# Fitting a nanobody to a Bradyrhizobium DUF2285 protein

How do you grip a surface that is part grease and part charge? On this DUF2285 domain-containing protein from Bradyrhizobium, the site combines helices and an N-terminal loop, mixing valines, isoleucines and prolines with arginines and glutamates. A binder has to cover the nonpolar patches while leaving each charge either water or a partner.

The target sequence, possibly one domain of the protein: MNRPPVDPDVADAAPNESAMTTYDEQHVVTYIRLLQAEGEGADWREVARIVLHIDPEREPERARTAYQSHLARAKWVTEQGRLLRGAGSK

The starting nanobody (VHH): QVQLQESGGGLVQPGGSLRLSCAASGFTGIDLLMSWVRQAPGEGREWVSTINAFNGRTYYADSVEGRFTIARDNVKNTLYLLMDSLKSDDTAVYYCARAVLRSFLDGVEYWGQGTQVTVSS

Co-folded model of the target and the binder:
Amino acid sequence: MNRPPVDPDVADAAPNESAMTTYDEQHVVTYIRLLQAEGEGADWREVARIVLHIDPEREPERARTAYQSHLARAKWVTEQGRLLRGAGSK
Amino acid sequence: QVQLQESGGGLVQPGGSLRLSCAASGFTGIDLLMSWVRQAPGEGREWVSTINAFNGRTYYADSVEGRFTIARDNVKNTLYLLMDSLKSDDTAVYYCARAVLRSFLDGVEYWGQGTQVTVSS
């Protein structure tokens, strides 16, 4: 098994599946950074550039789509993570 | 200043067990991933195990899966590696590493100084 990445490349849109995917497991750090950025009130454009590696000035539609989908997915994963953590507490 | 200090290494017979500890102090920020990495004499660094700070999911290199267990104690801010069924190939300096988010803009990885594990008959 490979070490989980800290700063992986991201897809143009996050998964829209009803269950955790391999992509989600490889992007847990990405999701946490997005949630932290939202809590800090960060400009979504700066978040897209730094966290998602998409230049919002060159590719504004791609950056917005990636930001919105990954943030939504991060929220969903966090609820699943809390539920799974509680059910399988270690 | 964040500091990581490993302990628990030593000399052990094949088949034996050890528990490594990694204490952290000076911590500011959010833990992302906490890992053990080892380096045998004359070799490159080899990833051993990682635990995800948020959901507790654990990951192991194939060479140690089934024999080693990574765990953390959030109260003591301590990472553990429980090593069972030790073999001579496990002889190495073991380092803990911690990926930390200080802000969404700034992620860093901290490393300890290492603890020696020697498995010999």

Residues are numbered sequentially along each chain, with no antibody numbering scheme. Each candidate makes one or more swaps in the reference, meaning the best nanobody so far, and is compared with it. All structures and outcomes here are computed, and none has been confirmed by experiment.

## L101->Y

In CDR3, L101 rests against the target's helical residues R33 and Q36. What is the predicted consequence of putting tyrosine there?

Reduced binding is expected, so leucine stays. The candidate cannot be placed confidently on the target. One plausible reading is that a rigid ring fits this spot less well than a smaller aliphatic side chain.

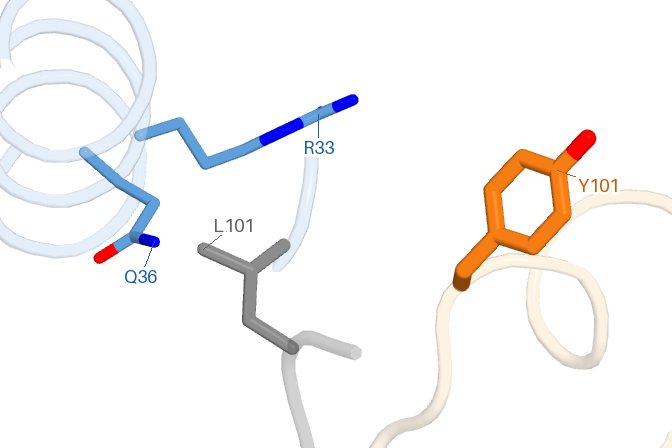
L101->Y is laid onto the reference pose, with the old side chain gray, the new one orange and target residues R33 and Q36 blue. Dashes in these pictures mark polar contacts in a single prediction; the description keeps to bonds found in a majority of the models.

## S35->Q

S35, in CDR1, only grazes the target's R3. What is the verdict on lengthening it to glutamine?

The prediction is detrimental, and serine is kept. No reliable arrangement of the complex emerges. Glutamine may need more room than this position offers, but so faint an original contact explains little.

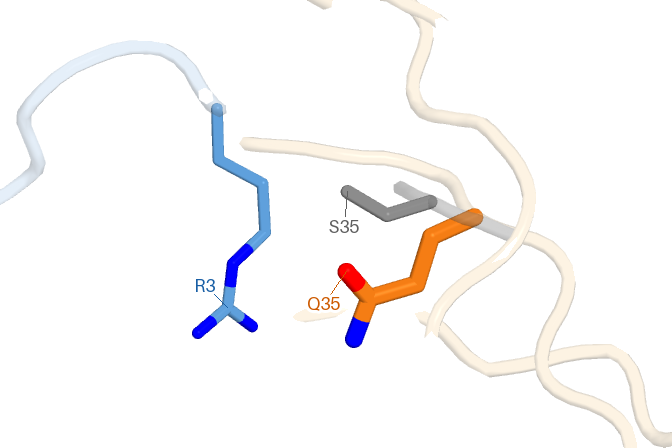
S35->Q is shown beside target residue R3.

## E109->H

CDR3's E109 forms a salt bridge with R3 in the target's N-terminal loop. Would you call histidine here a gain, a loss or neutral?

It is a predicted loss, and the docking becomes uncertain. Histidine is mostly uncharged at neutral pH, so it probably cannot replace glutamate's attraction to arginine. The reference keeps E109.

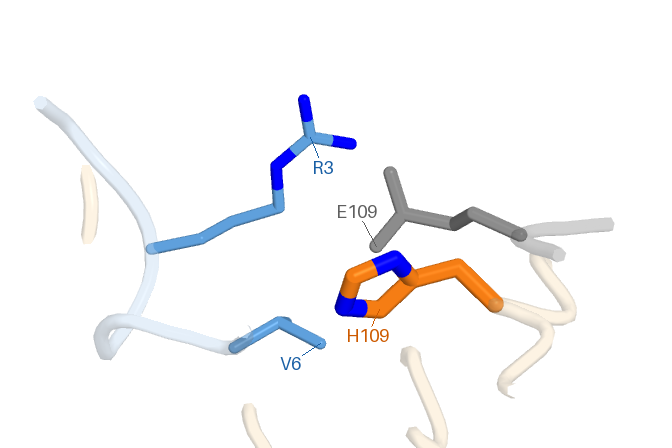
E109->H appears with target residues R3 and V6.

## I30->F, L101->I and E109->V

I30 in CDR1 brushes the target's Q36. In CDR3, L101 lies against target R33 and Q36, and E109 pairs with target R3. Should we expect this triple swap to be a downgrade?

Yes, it is a computed downgrade, with no trustworthy pose, and all three swaps are dropped. Valine cannot form the salt bridge, which may contribute, but the effects cannot be separated.

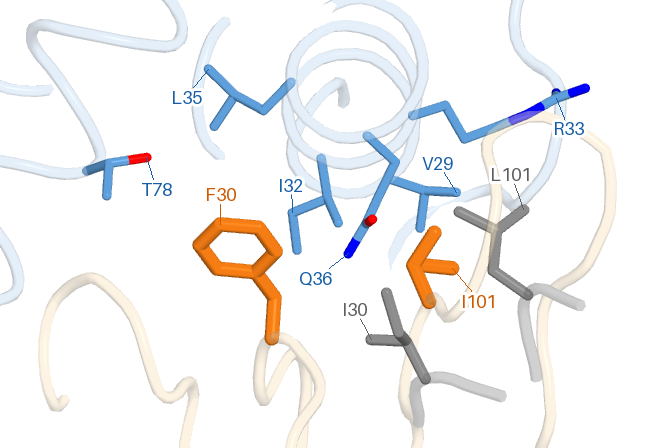
L101->I and I30->F are shown among target residues including V29, I32, R33 and Q36.

## G56->P, Y59->L and G107->L

Neither G56 in CDR2 nor G107 in CDR3 touches the target consistently, while CDR2's Y59 leans on target M1 and P4. Are these swaps likely to harm binding?

No, they are predicted to help, and this candidate becomes the reference. P56 meets target R85, L59 retains only target P4, and L107 reaches target V6, V29 and R33. The binder's F104 also picks up target E46. Added nonpolar contact where the glycines had none could explain the gain, though no single swap can claim it.

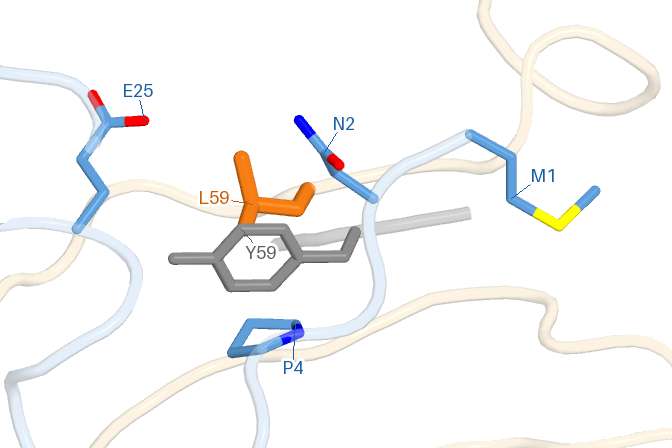
Y59->L is shown with target residues M1, N2, P4 and E25.

## F104->E

In CDR3, F104 makes backbone hydrogen bonds with target R33 and E40 and nestles against target A37, A42, E46 and V47. Is any binding benefit expected from glutamate?

None: it is a large predicted liability, and the reference stands. The candidate has no dependable pose. A negative charge probably sits badly among nonpolar side chains flanked by two target glutamates.

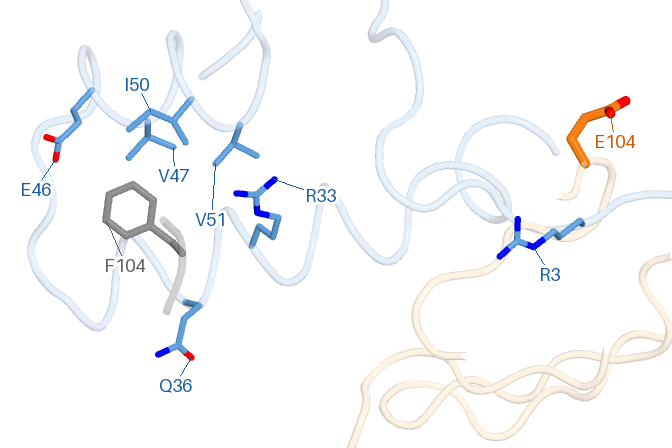
F104->E is overlaid on the reference pose, with target residues including R33, E46, V47 and I50.

## F104->R

Arginine brings the opposite charge to the place where F104 meets target A37, A42, E46 and V47. How would you sum up its predicted effect?

Modelled binding is greatly reduced, no convincing complex forms, and F104 stays. Since both charges fare badly, the patch seems to want a nonpolar occupant despite its acidic neighbours.

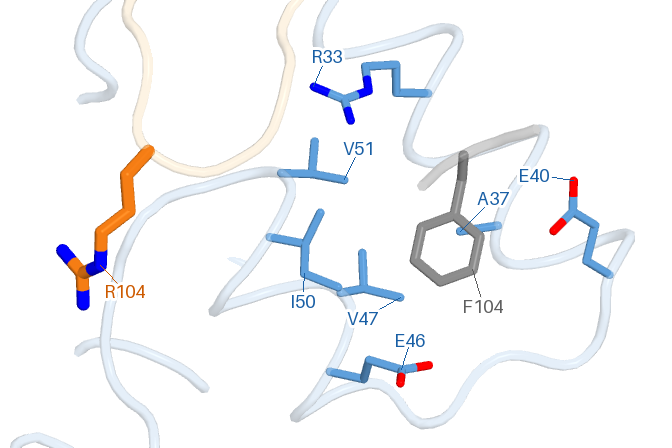
F104->R is laid onto the reference pose near target residues including A37, E40, E46 and V47.

## L59->Y

The reference's L59, in CDR2, touches target P4. What is your verdict on returning to the starting tyrosine?

It is beneficial in the prediction, so the new reference carries Y59 alongside P56 and L107. Tyrosine touches the same target proline, so the contacts alone do not explain the gain, although aromatic rings often stack well on proline. The earlier triple swap probably succeeded in spite of Y59->L.

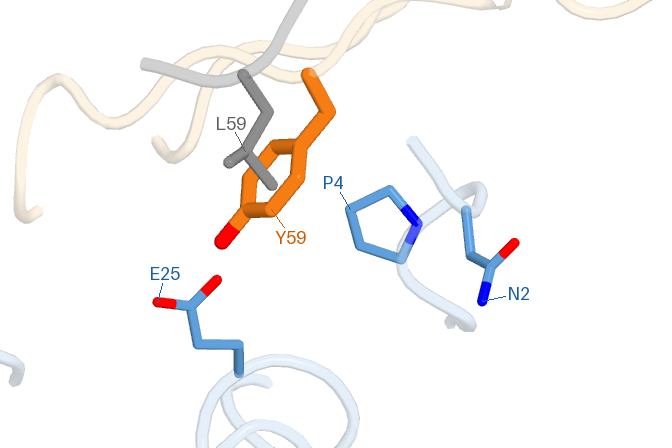
L59->Y appears beside target residues N2, P4 and E25.

## E109->P

E109 still links CDR3 to target R3 through a salt bridge. Does proline count as a gain, a loss or neutral?

It counts as a computed loss and is not kept. P109 makes no lasting target contact. The binder's Y59 now touches target R3, but its framework residue W47 loses target N2, and its F104 loses target E46. As with histidine, the missing negative charge is a likely cause, and proline may also strain the backbone.

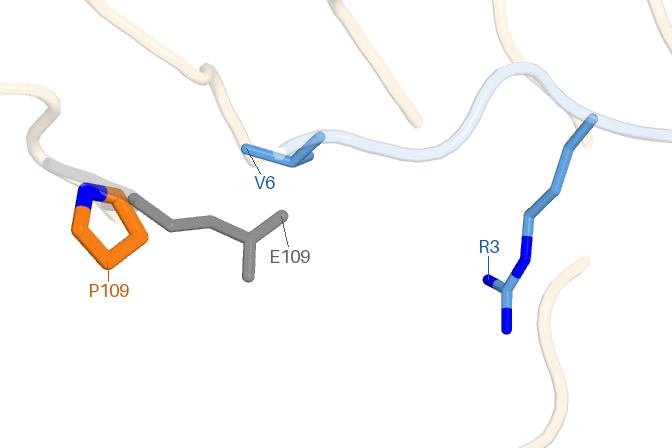
E109->P is shown with target residues R3 and V6.

## F104->E with Y59 in place

In the current reference, F104 still lies against target A37, A42, E46 and V47. With tyrosine back at binder position 59, should glutamate be considered a downgrade?

Yes, a steep predicted downgrade, again without a credible pose. The change in CDR2 apparently cannot offset a charge on this largely nonpolar patch, and F104 remains.

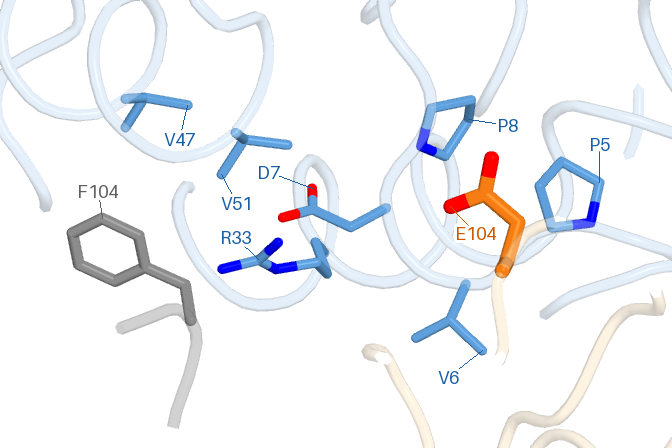
F104->E is overlaid on the reference pose, with target residues including V6, R33, V47 and V51.

## L32->P, T50->I and F104->I

L32 in CDR1 covers target V29 and I32, T50 in CDR2 touches target P4, and F104 occupies the patch around target A37 and V47. Is changing all three likely to be harmful?

Yes, it is predicted to be very harmful, and the candidate is set aside with its placement unresolved. Proline could distort CDR1, and isoleucine could underfill the space left by F104, but neither effect is isolated here.

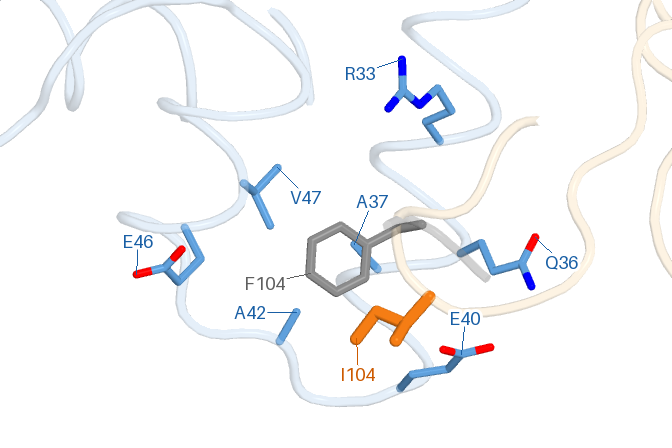
F104->I is shown among target residues including A37, E40, A42 and V47.

## L33->V, A99->I and F104->I

CDR1's L33 contacts target P4 and V29. In CDR3, A99 touches target V6, while F104 spans target A37, A42, E46 and V47. Do these nonpolar swaps offer any predicted benefit?

None: together they are a major computed liability and are discarded. V33 only skims target V29, and I99 keeps target V6. I104 meets target A37, E40 and A42 but misses V47 and loses the backbone hydrogen bonds. The binder's L32, L101 and L107 also lose target V29, R33 and V6, respectively, suggesting a broad loosening that cannot be pinned on one swap.

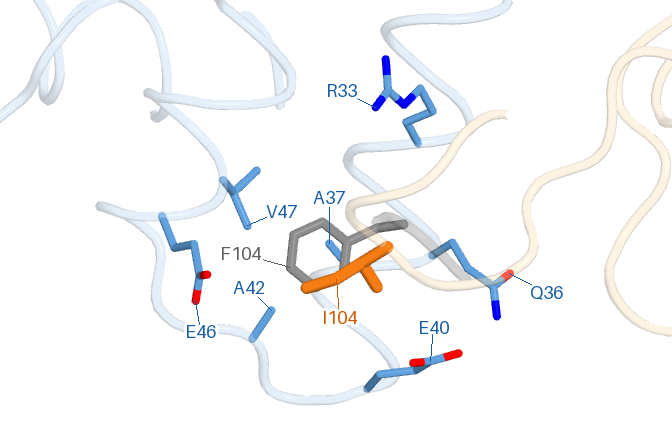
F104->I appears with target residues including R33, A37, E40 and A42.

## F104->L

Leucine alone now replaces the CDR3 ring that reaches from target A37 to V47. What happens to predicted binding?

It falls sharply, so phenylalanine stays. L104 touches only target A37 and E40, without the backbone hydrogen bonds, and the binder's L33 loses target P4. Being nonpolar appears insufficient: the ring's length and flat face may be needed to span the patch and position the loop.

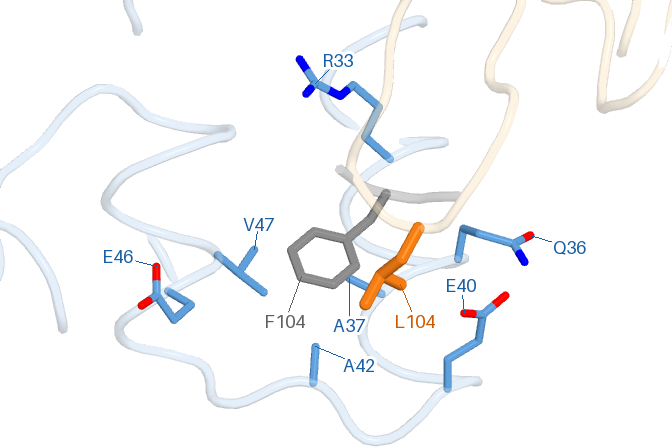
F104->L is shown with target residues including A37, E40, A42 and V47.

## Y59->N, A99->F and F104->T

Y59 in CDR2 rests on target P4, while in CDR3 A99 meets target V6 and F104 covers the patch around target A37. How would you judge this combination?

It is strongly detrimental in the prediction, yields no reliable pose and is dropped. Losing the F104 ring is a reasonable suspect, given the single swaps there, but the other two changes cannot be judged individually.

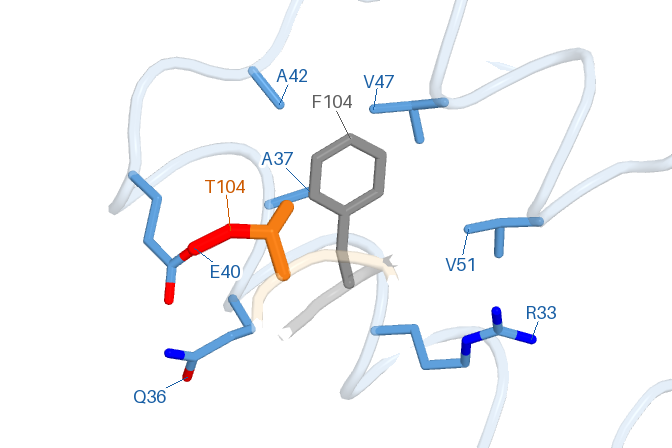
F104->T appears among target residues including R33, A37, A42 and V47.

## N55->V, R57->Y and L101->N

In CDR2, N55 lightly brushes target L84, and R57 forms a salt bridge with target E25. CDR3's L101 lies across target I32, R33 and Q36. Is this set a gain, a loss or neutral?

It is a heavy predicted loss, leaving the reference unchanged. The modelled complex is too uncertain to read. Giving up a charge pair and a nonpolar contact together may be responsible, in unknown shares.

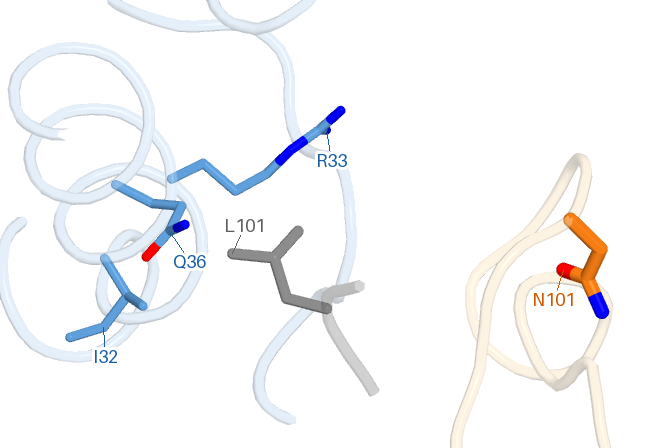
L101->N is laid onto the reference pose beside target residues I32, R33 and Q36.

## A99->W

A99 in CDR3 touches target V6 and has only a methyl group for a side chain. Should we expect tryptophan, the largest residue, to be a downgrade?

No, it is a predicted upgrade, and W99 joins the reference. It still contacts target V6, while the binder's L33 trades target P4 for V6. The broad ring may enclose that valine more fully, helping to build a nonpolar cluster around it.

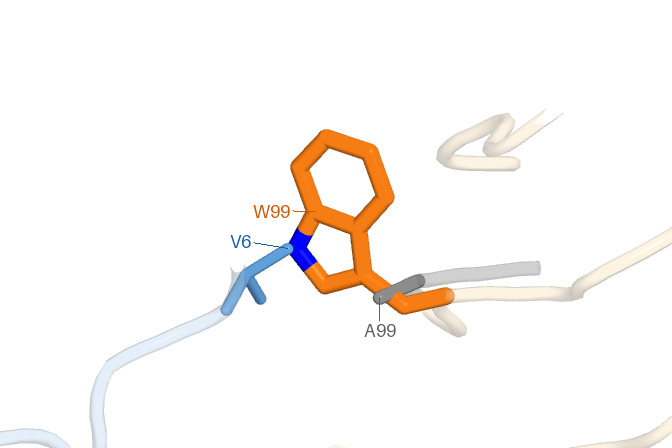
A99->W is shown beside target residue V6.

## L101->F

L101 continues to hold CDR3 against target I32, R33 and Q36. Is phenylalanine likely to hurt binding?

Yes, the predicted harm is large, and leucine is retained. F101 touches the same target residues, while the binder's L33 slips from target V6 back to P4. These contacts hardly explain so large a drop. Since tyrosine also fares worse, a ring may simply be the wrong shape here.

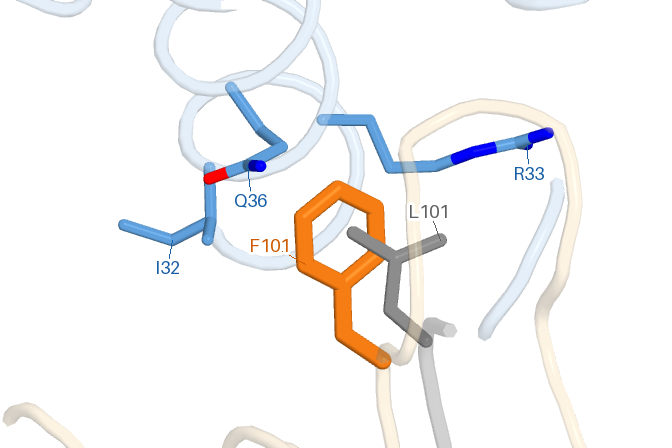
L101->F appears with target residues I32, R33 and Q36.

## L33->R, S103->R and F104->L

L33 in CDR1 sits against target V6 and V29. In CDR3, S103 just reaches target Q36 and E40, and F104 covers target A37, A42 and V47. Is there any predicted benefit in this trio?

None: it is a severe computed liability, with no settled pose, and is not carried forward. F104->L is already costly alone, and R33 in the binder would bring a charge toward two target valines. The part played by S103->R is unknown.

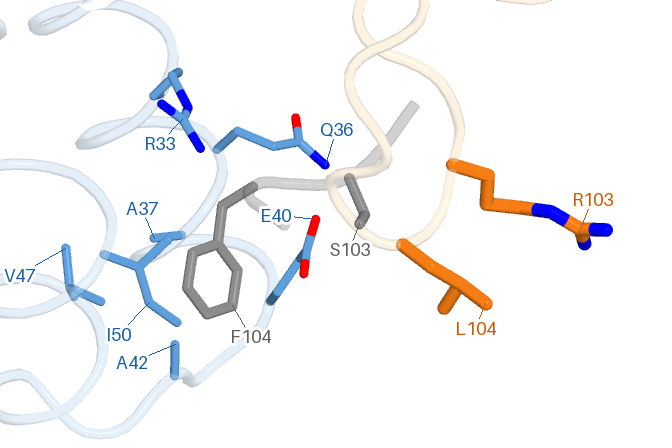
F104->L and S103->R are overlaid on the reference pose near target residues including Q36, A37, E40 and V47.

## The best design and what the target favors

The best design is the A99->W candidate, which differs from the start by G56->P, A99->W and G107->L. It ranks far above the start in predicted binding, and its interface is modelled with confidence.

Its sequence: QVQLQESGGGLVQPGGSLRLSCAASGFTGIDLLMSWVRQAPGEGREWVSTINAFNPRTYYADSVEGRFTIARDNVKNTLYLLMDSLKSDDTAVYYCARWVLRSFLDLVEYWGQGTQVTVSS

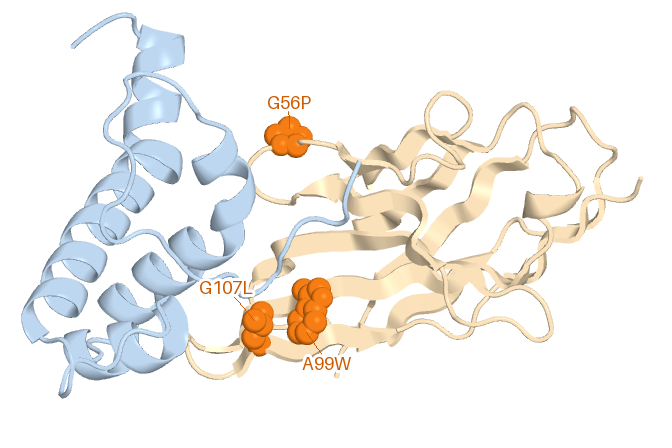
The whole final complex shows the target in pale blue and the binder in pale orange, with side chains that differ from the start as orange spheres.

Against the target's helices, the predictions favor nonpolar side chains of particular shapes. Binder position 104 wants phenylalanine, spanning target A37, A42 and V47, with backbone hydrogen bonds to target R33 and E40. Position 101 wants leucine against target I32, R33 and Q36. The binder's L32, F54 and L105 extend this nonpolar cover, though none is tested alone.

Along the target's N-terminal loop, they favor aromatic rings: Y59 on target P4 and W99 on target V6, with the binder's L33 and L107 also gathered around that valine. P56 and L107 are supported only as a pair. The binder's W47 and D62 hold the tip of the target chain.

Charges are favored where they have partners: E109 with target R3 and, on weaker evidence, R57 with target E25. The predictions argue against breaking those pairs, putting glutamine at binder position 35, placing an aromatic ring at 101, or giving 104 a charged or smaller side chain.